# Fitting a nanobody to an Arm DNA-binding domain

How can a few antibody loops grip a small domain whose positive charges mingle with aromatic and sulfur-containing side chains? Greasy groups need cover, while polar groups need partners to replace the water they lose. The target is an Arm DNA-binding domain-containing protein from Bacteroidales.

Target sequence: MSTTVNVVCYKSKVLKNNESPLMIRVCKDWKMKYQSLGISILPKYWDFKANKPTSKCPNKEYTERLIAEKVKVYTDKVIGFKSQEKNLQQLL

Starting nanobody: DVQLQESGGGLVQAGGSLRLSCAASGSTDGIFDMGWWRQAPGKEREFVARIDFNDFQLLADSVKGRFTISIDSAENTLALQMNRLKPEDTAVYYCFADDGNEYWGQGTQVTVSS

Modelled complex:
Amino acid sequence: MSTTVNVVCYKSKVLKNNESPLMIRVCKDWKMKYQSLGISILPKYWDFKANKPTSKCPNKEYTERLIAEKVKVYTDKVIGFKSQEKNLQQLL
Amino acid sequence: DVQLQESGGGLVQAGGSLRLSCAASGSTDGIFDMGWWRQAPGKEREFVARIDFNDFQLLADSVKGRFTISIDSAENTLALQMNRLKPEDTAVYYCFADDGNEYWGQGTQVTVSS
């Protein structure tokens, strides 16, 4: 079973600025782990079906680029561990 | 720390239903997801189902279509509705919670008689 990586908005957690944190959810088989992206968004600007900002999100394109950058940093780490599959299992 | 208390196990005839519950107490604000694993005699612990607080779910293939997992975020209570039970579902069922650390309940016995 392949590893899947998704960006999710954790709306049940509300930060001081009323935003919710964006996190990477990594699934392999039945293991599921979460890593903060270090950024947040108002839940009303997050499309929970598509896991991306809504069309009404202020600075949507900038926000999407920032998310992609943070995900790339994380997935580069995962790609390095893919060449050593045992290490990827330890992460999960 | 997080404490987990399972309930709802017991003896049931094949084809019957049971509903397991797991209540989380203590420092629960950081929990990302909760779920169930089970262990039959002489076998390794096996994954059953998990659900996160955004309602994303994973279920083992052996229980899909028969078991339903749900969470009451207001009560921090996890439930597993088990329908069309088979003798193969006989096991100790363990609740788990994950906040970056894994927490486990003491287990509840489910016995399905033929």

Structures and binding effects here are model predictions, so experiments might show otherwise. Numbering runs sequentially along each chain, not by an antibody scheme, and residues are the nanobody's unless marked as the target's. Each mutant is built on and compared with the template, the best design so far.

## CDR1 and CDR2 side chains

Q: What do F53->Y and F56->I do in CDR2?

A: The pair is disfavored by the calculation. One adds a hydroxyl and the other removes a ring, but neither the starting design nor the mutant docks convincingly, so contacts offer no explanation.

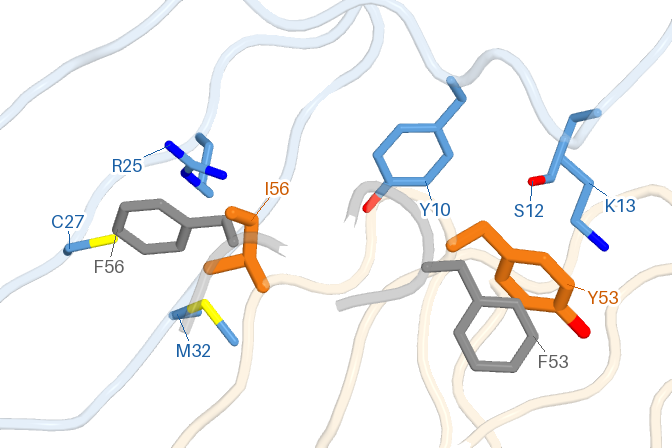
F53->Y and F56->I near target Y10 and R25, with old side chains gray, new ones orange and target residues blue. Dashes in these pictures mark polar contacts in a single prediction; the discussion ignores those that don't recur across predictions.

Q: What about D33->N in CDR1?

A: It is predicted to be neutral. Removing the charge leaves the binding mode unresolved.

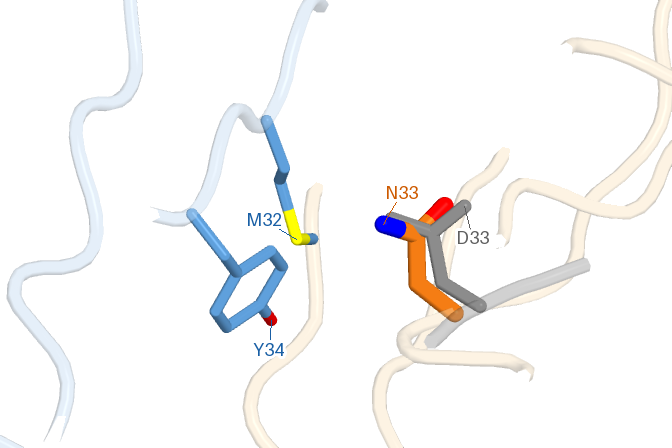
D33->N with target M32 and Y34.

Q: And its neighbor, F32->L?

A: The prediction is essentially unchanged. With leucine replacing the ring, there is still no reliable placement.

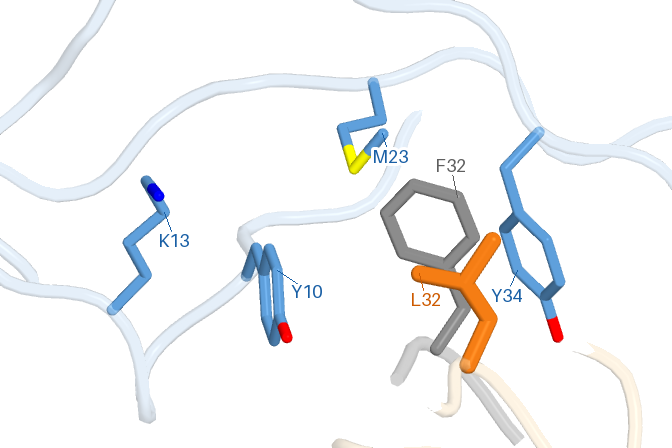
F32->L with target Y10, M23 and Y34.

## Along CDR2

Q: How does R50->M in CDR2 fare?

A: It comes out far ahead in the prediction and becomes the template. A well-defined complex appears, with M50 against target M32. Arginine was probably ill suited to a greasy spot flanked by lysines, whereas methionine is flexible and uncharged.

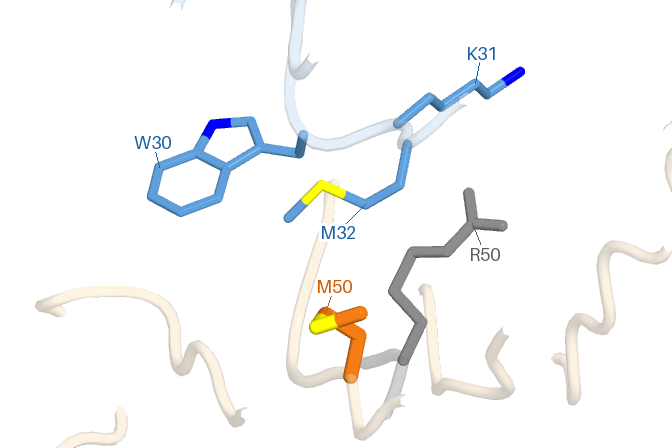
R50->M with target W30, K31 and M32.

Q: What follows from F32->V in CDR1 with L58->S in CDR2?

A: The predicted effect is strongly negative. In the template, F32 rests against target Y10, M23 and Y34, and L58 against target W30 and M32. The mutant has no dependable docking, perhaps because both replacements offer less hydrophobic surface.

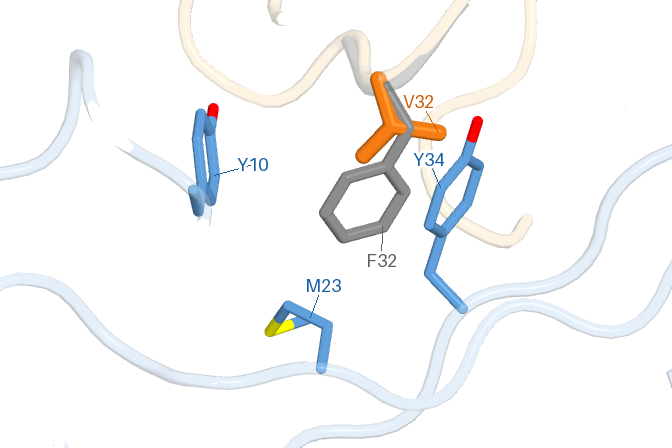
F32->V overlaid on the earlier complex, with target Y10, M23 and Y34.

Q: How do D52->N and L58->Y affect CDR2?

A: They are predicted to be very damaging. D52 has a salt bridge to target R25 and a hydrogen bond to target Y34, but the mutant's placement is uncertain. Lost charge or extra bulk at 58 could be responsible.

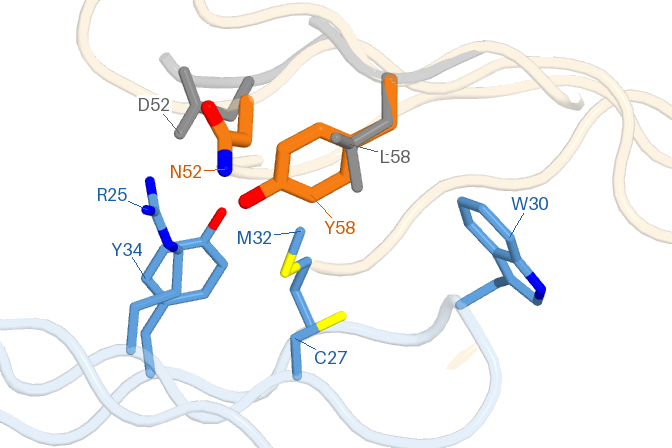
D52->N and L58->Y overlaid on the earlier complex, with target R25, W30 and Y34.

## Around CDR1

Q: What does D33->N do alongside M50?

A: It is predicted to be tolerated, with no net gain, and the template keeps D33. Aspartate only grazes target M32 and Y34, while asparagine hydrogen-bonds to the target's M32 backbone. D55 gains a salt bridge to target K11 but D52 loses its own to target R25, so the changes may cancel.

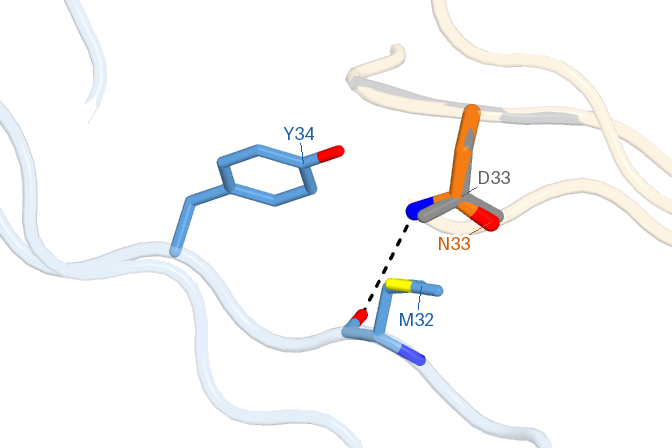
D33->N with target M32 and Y34.

Q: What happens with F32->W and, in CDR2, M50->F?

A: This mutant falls far behind in the prediction and cannot be placed reliably. Larger rings may crowd the template's contacts with target Y10, M23 and Y34 at position 32, or target M32 at position 50.

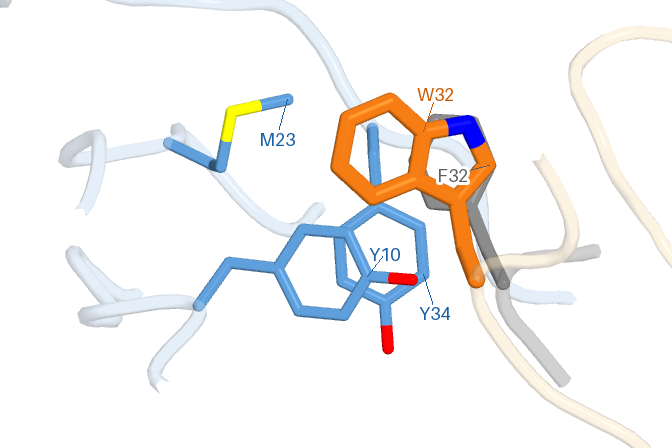
F32->W with target Y10, M23 and Y34.

Q: How does L58->D in CDR2 combine with E102->L in CDR3?

A: The calculation strongly disfavors them. E102 forms salt bridges with target K31 and K33, which leucine cannot do, and aspartate puts charge where L58 meets target W30 and M32. Either could explain why no clear complex emerges.

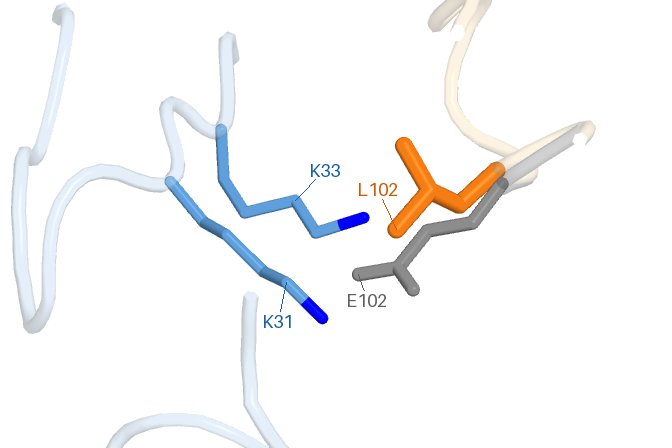
E102->L overlaid on the earlier complex, with target K31 and K33.

Q: What is the effect of F32->L with D33->Y?

A: The pair is predicted to be beneficial and is carried forward. L32 keeps phenylalanine's contact with target Y34, gives up side-chain packing on target Y10 and M23, and adds a backbone hydrogen bond to target Y10. Y33 covers target M32 and Y34, which aspartate hardly reached, and hydrogen-bonds to the former's backbone.

F53 also gains backbone hydrogen bonds to target Y10 and S12. These gains plausibly outweigh the lost salt bridge from D52 to target R25.

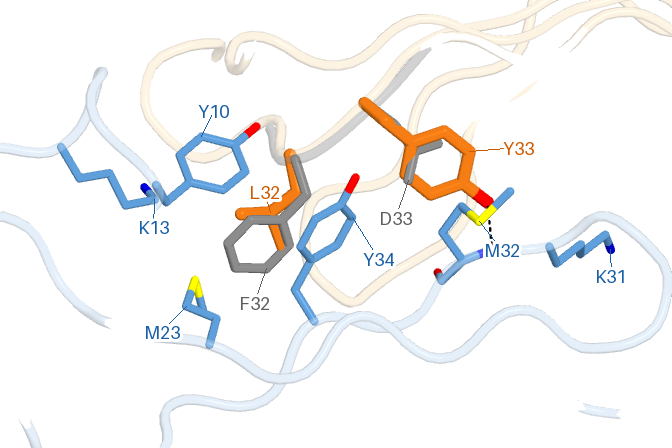
F32->L and D33->Y with target Y10, M32 and Y34.

## The CDR2 turn

Q: What comes of G30->D in CDR1 with N54->D in CDR2?

A: The predicted effect is positive, and both enter the template. D30 merely brushes target K13, where glycine had no lasting contact, but D29 and I31 gain backbone hydrogen bonds to that lysine. N54 hydrogen-bonds to the target backbone at C9 and K11, while D54 does so at K11 and S12 and also bonds to the serine's side chain. Negative charge may suit this lysine-rich loop, though neither mutation is isolated.

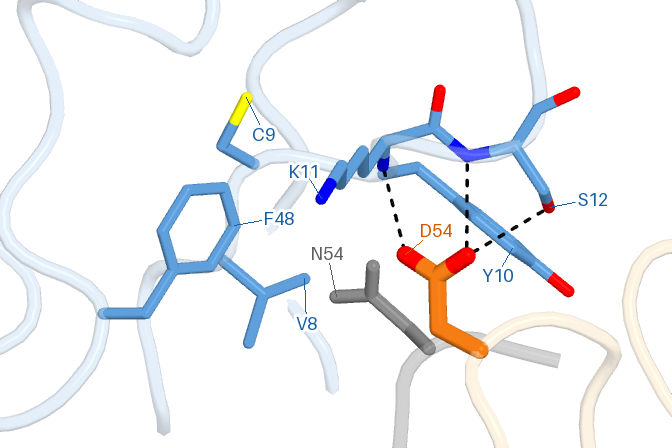
N54->D with target C9, Y10, K11 and S12.

Q: Next, what do D54->E and F56->M do in CDR2?

A: They are predicted to be highly deleterious. E54 keeps aspartate's hydrogen bonds but loses packing against target K11, and M56 touches target R25 as phenylalanine does. The backbone bonds from D29 and I31 to target K13 disappear, suggesting that the change spreads to CDR1.

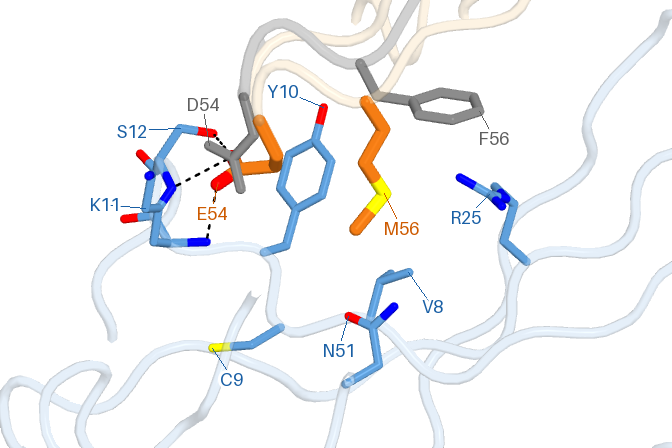
D54->E and F56->M with target K11, S12 and R25.

Q: How does CDR2 respond to D52->Q with L58->Y?

A: The mutant comes out far behind in the prediction, without a settled binding mode. In the template, D52 lies against target Y10 and hydrogen-bonds to target Y34, while L58 meets target W30. Both mutants containing Y58 fare badly, but both also alter D52, so the cause remains open.

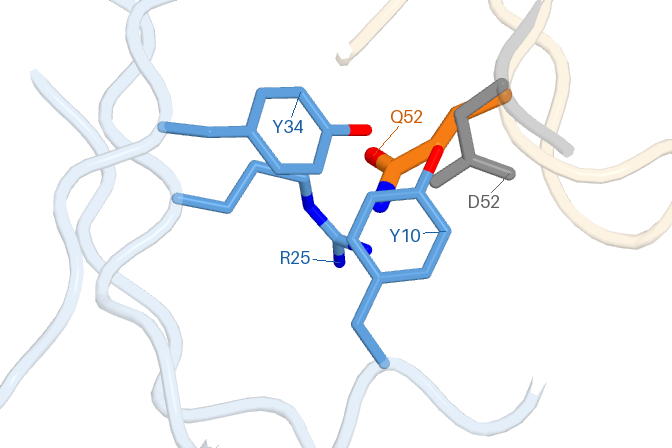
D52->Q overlaid on the earlier complex, with target Y10, R25 and Y34.

Q: What about D54->S in CDR2 with G100->M in CDR3?

A: The pair is heavily disfavored by the calculation. S54 trades aspartate's hydrogen bonds to target K11 and S12 for one to target R25. G100 skims target K33, whereas M100 finds no stable partner, and D98 loses its salt bridge to that lysine. Disruption in either loop may contribute.

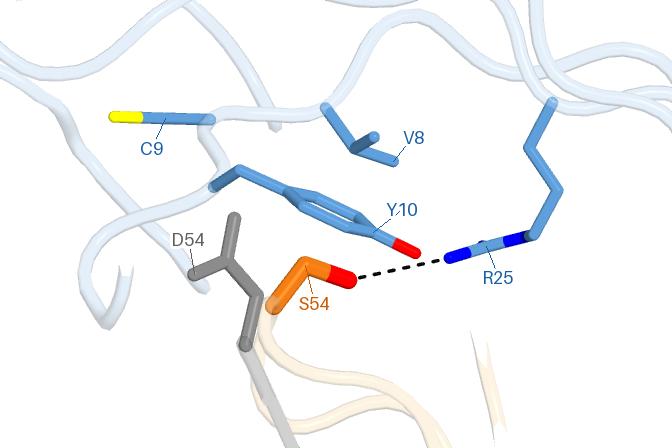
D54->S with target V8, Y10 and R25, the old binder overlaid on the new complex.

## Positions 33 and 58

Q: What results from Y33->N in CDR1 with L58->I in CDR2?

A: The combination is predicted to be advantageous and becomes the template. N33 preserves tyrosine's contacts with target M32 and Y34, including the backbone hydrogen bond. I58 keeps leucine's contact with target W30 and adds target C27, while M50 reaches target W30 and K31, and F56 reaches target C27. Closer hydrophobic packing is a plausible cause, though the mutations share the credit.

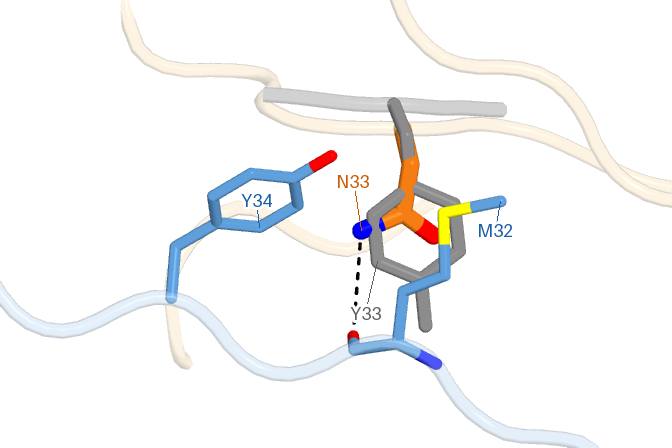
Y33->N with target M32 and Y34.

Q: What does I58->W do in CDR2?

A: Its predicted effect is sharply negative. Tryptophan still touches target C27 and W30, but M50 loses contact with the latter. The bulky ring probably disturbs its neighbors' fit.

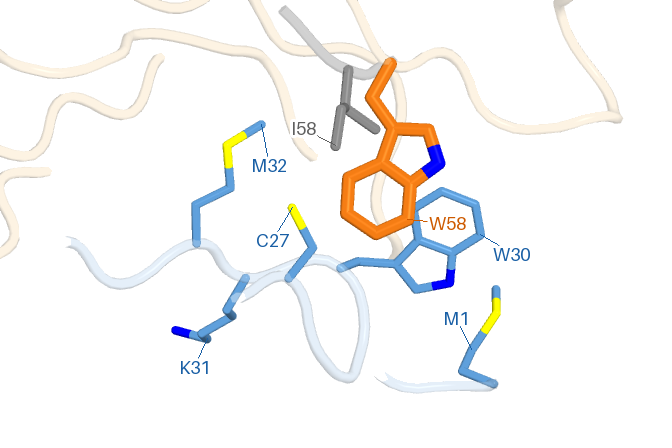
I58->W with target C27, W30 and M32.

## What this target wants

The best design carries G30->D, F32->L, D33->N, R50->M, N54->D and L58->I. It comes out far ahead of the start in the prediction, with a confidently modelled interface.

Final nanobody: DVQLQESGGGLVQAGGSLRLSCAASGSTDDILNMGWWRQAPGKEREFVAMIDFDDFQILADSVKGRFTISIDSAENTLALQMNRLKPEDTAVYYCFADDGNEYWGQGTQVTVSS

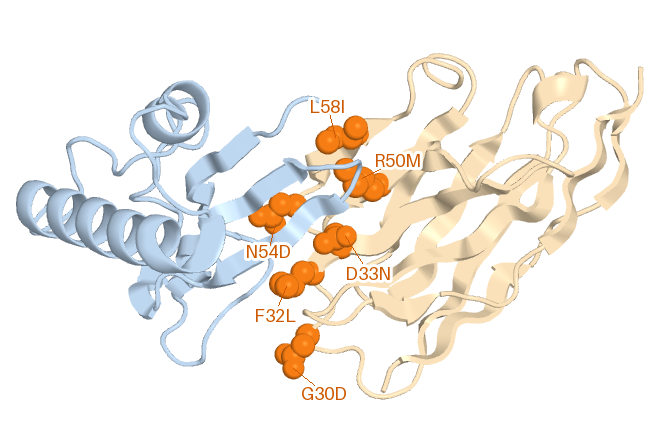
The final complex, with the target pale blue, the nanobody pale orange and side chains differing from the start as orange spheres.

The predictions favor a hydrophobic cluster over target C27, W30 and M32, built from M50, F56 and I58 with framework W37 and F47. The clearest single lessons are methionine over arginine at 50 and isoleucine over tryptophan at 58.

Beside this cluster, they favor leucine at 32 against target Y10 and Y34, and an uncharged hydrogen-bonding side chain at 33. Short acidic side chains appear to suit 52 and 54, bonding to target Y34 and the target's K11–S12 loop respectively. Backbone hydrogen bonds from 29, 31, 32 and 53 line that loop, while D98 and E102 pair with the target's K31 and K33 lysines.

The calculations argue against positive charge at 50 and great bulk at 58. Less certainly, since the evidence comes from paired mutations, they discourage polar residues at 58, valine or tryptophan at 32, phenylalanine at 50, and replacing D52, D54 or E102.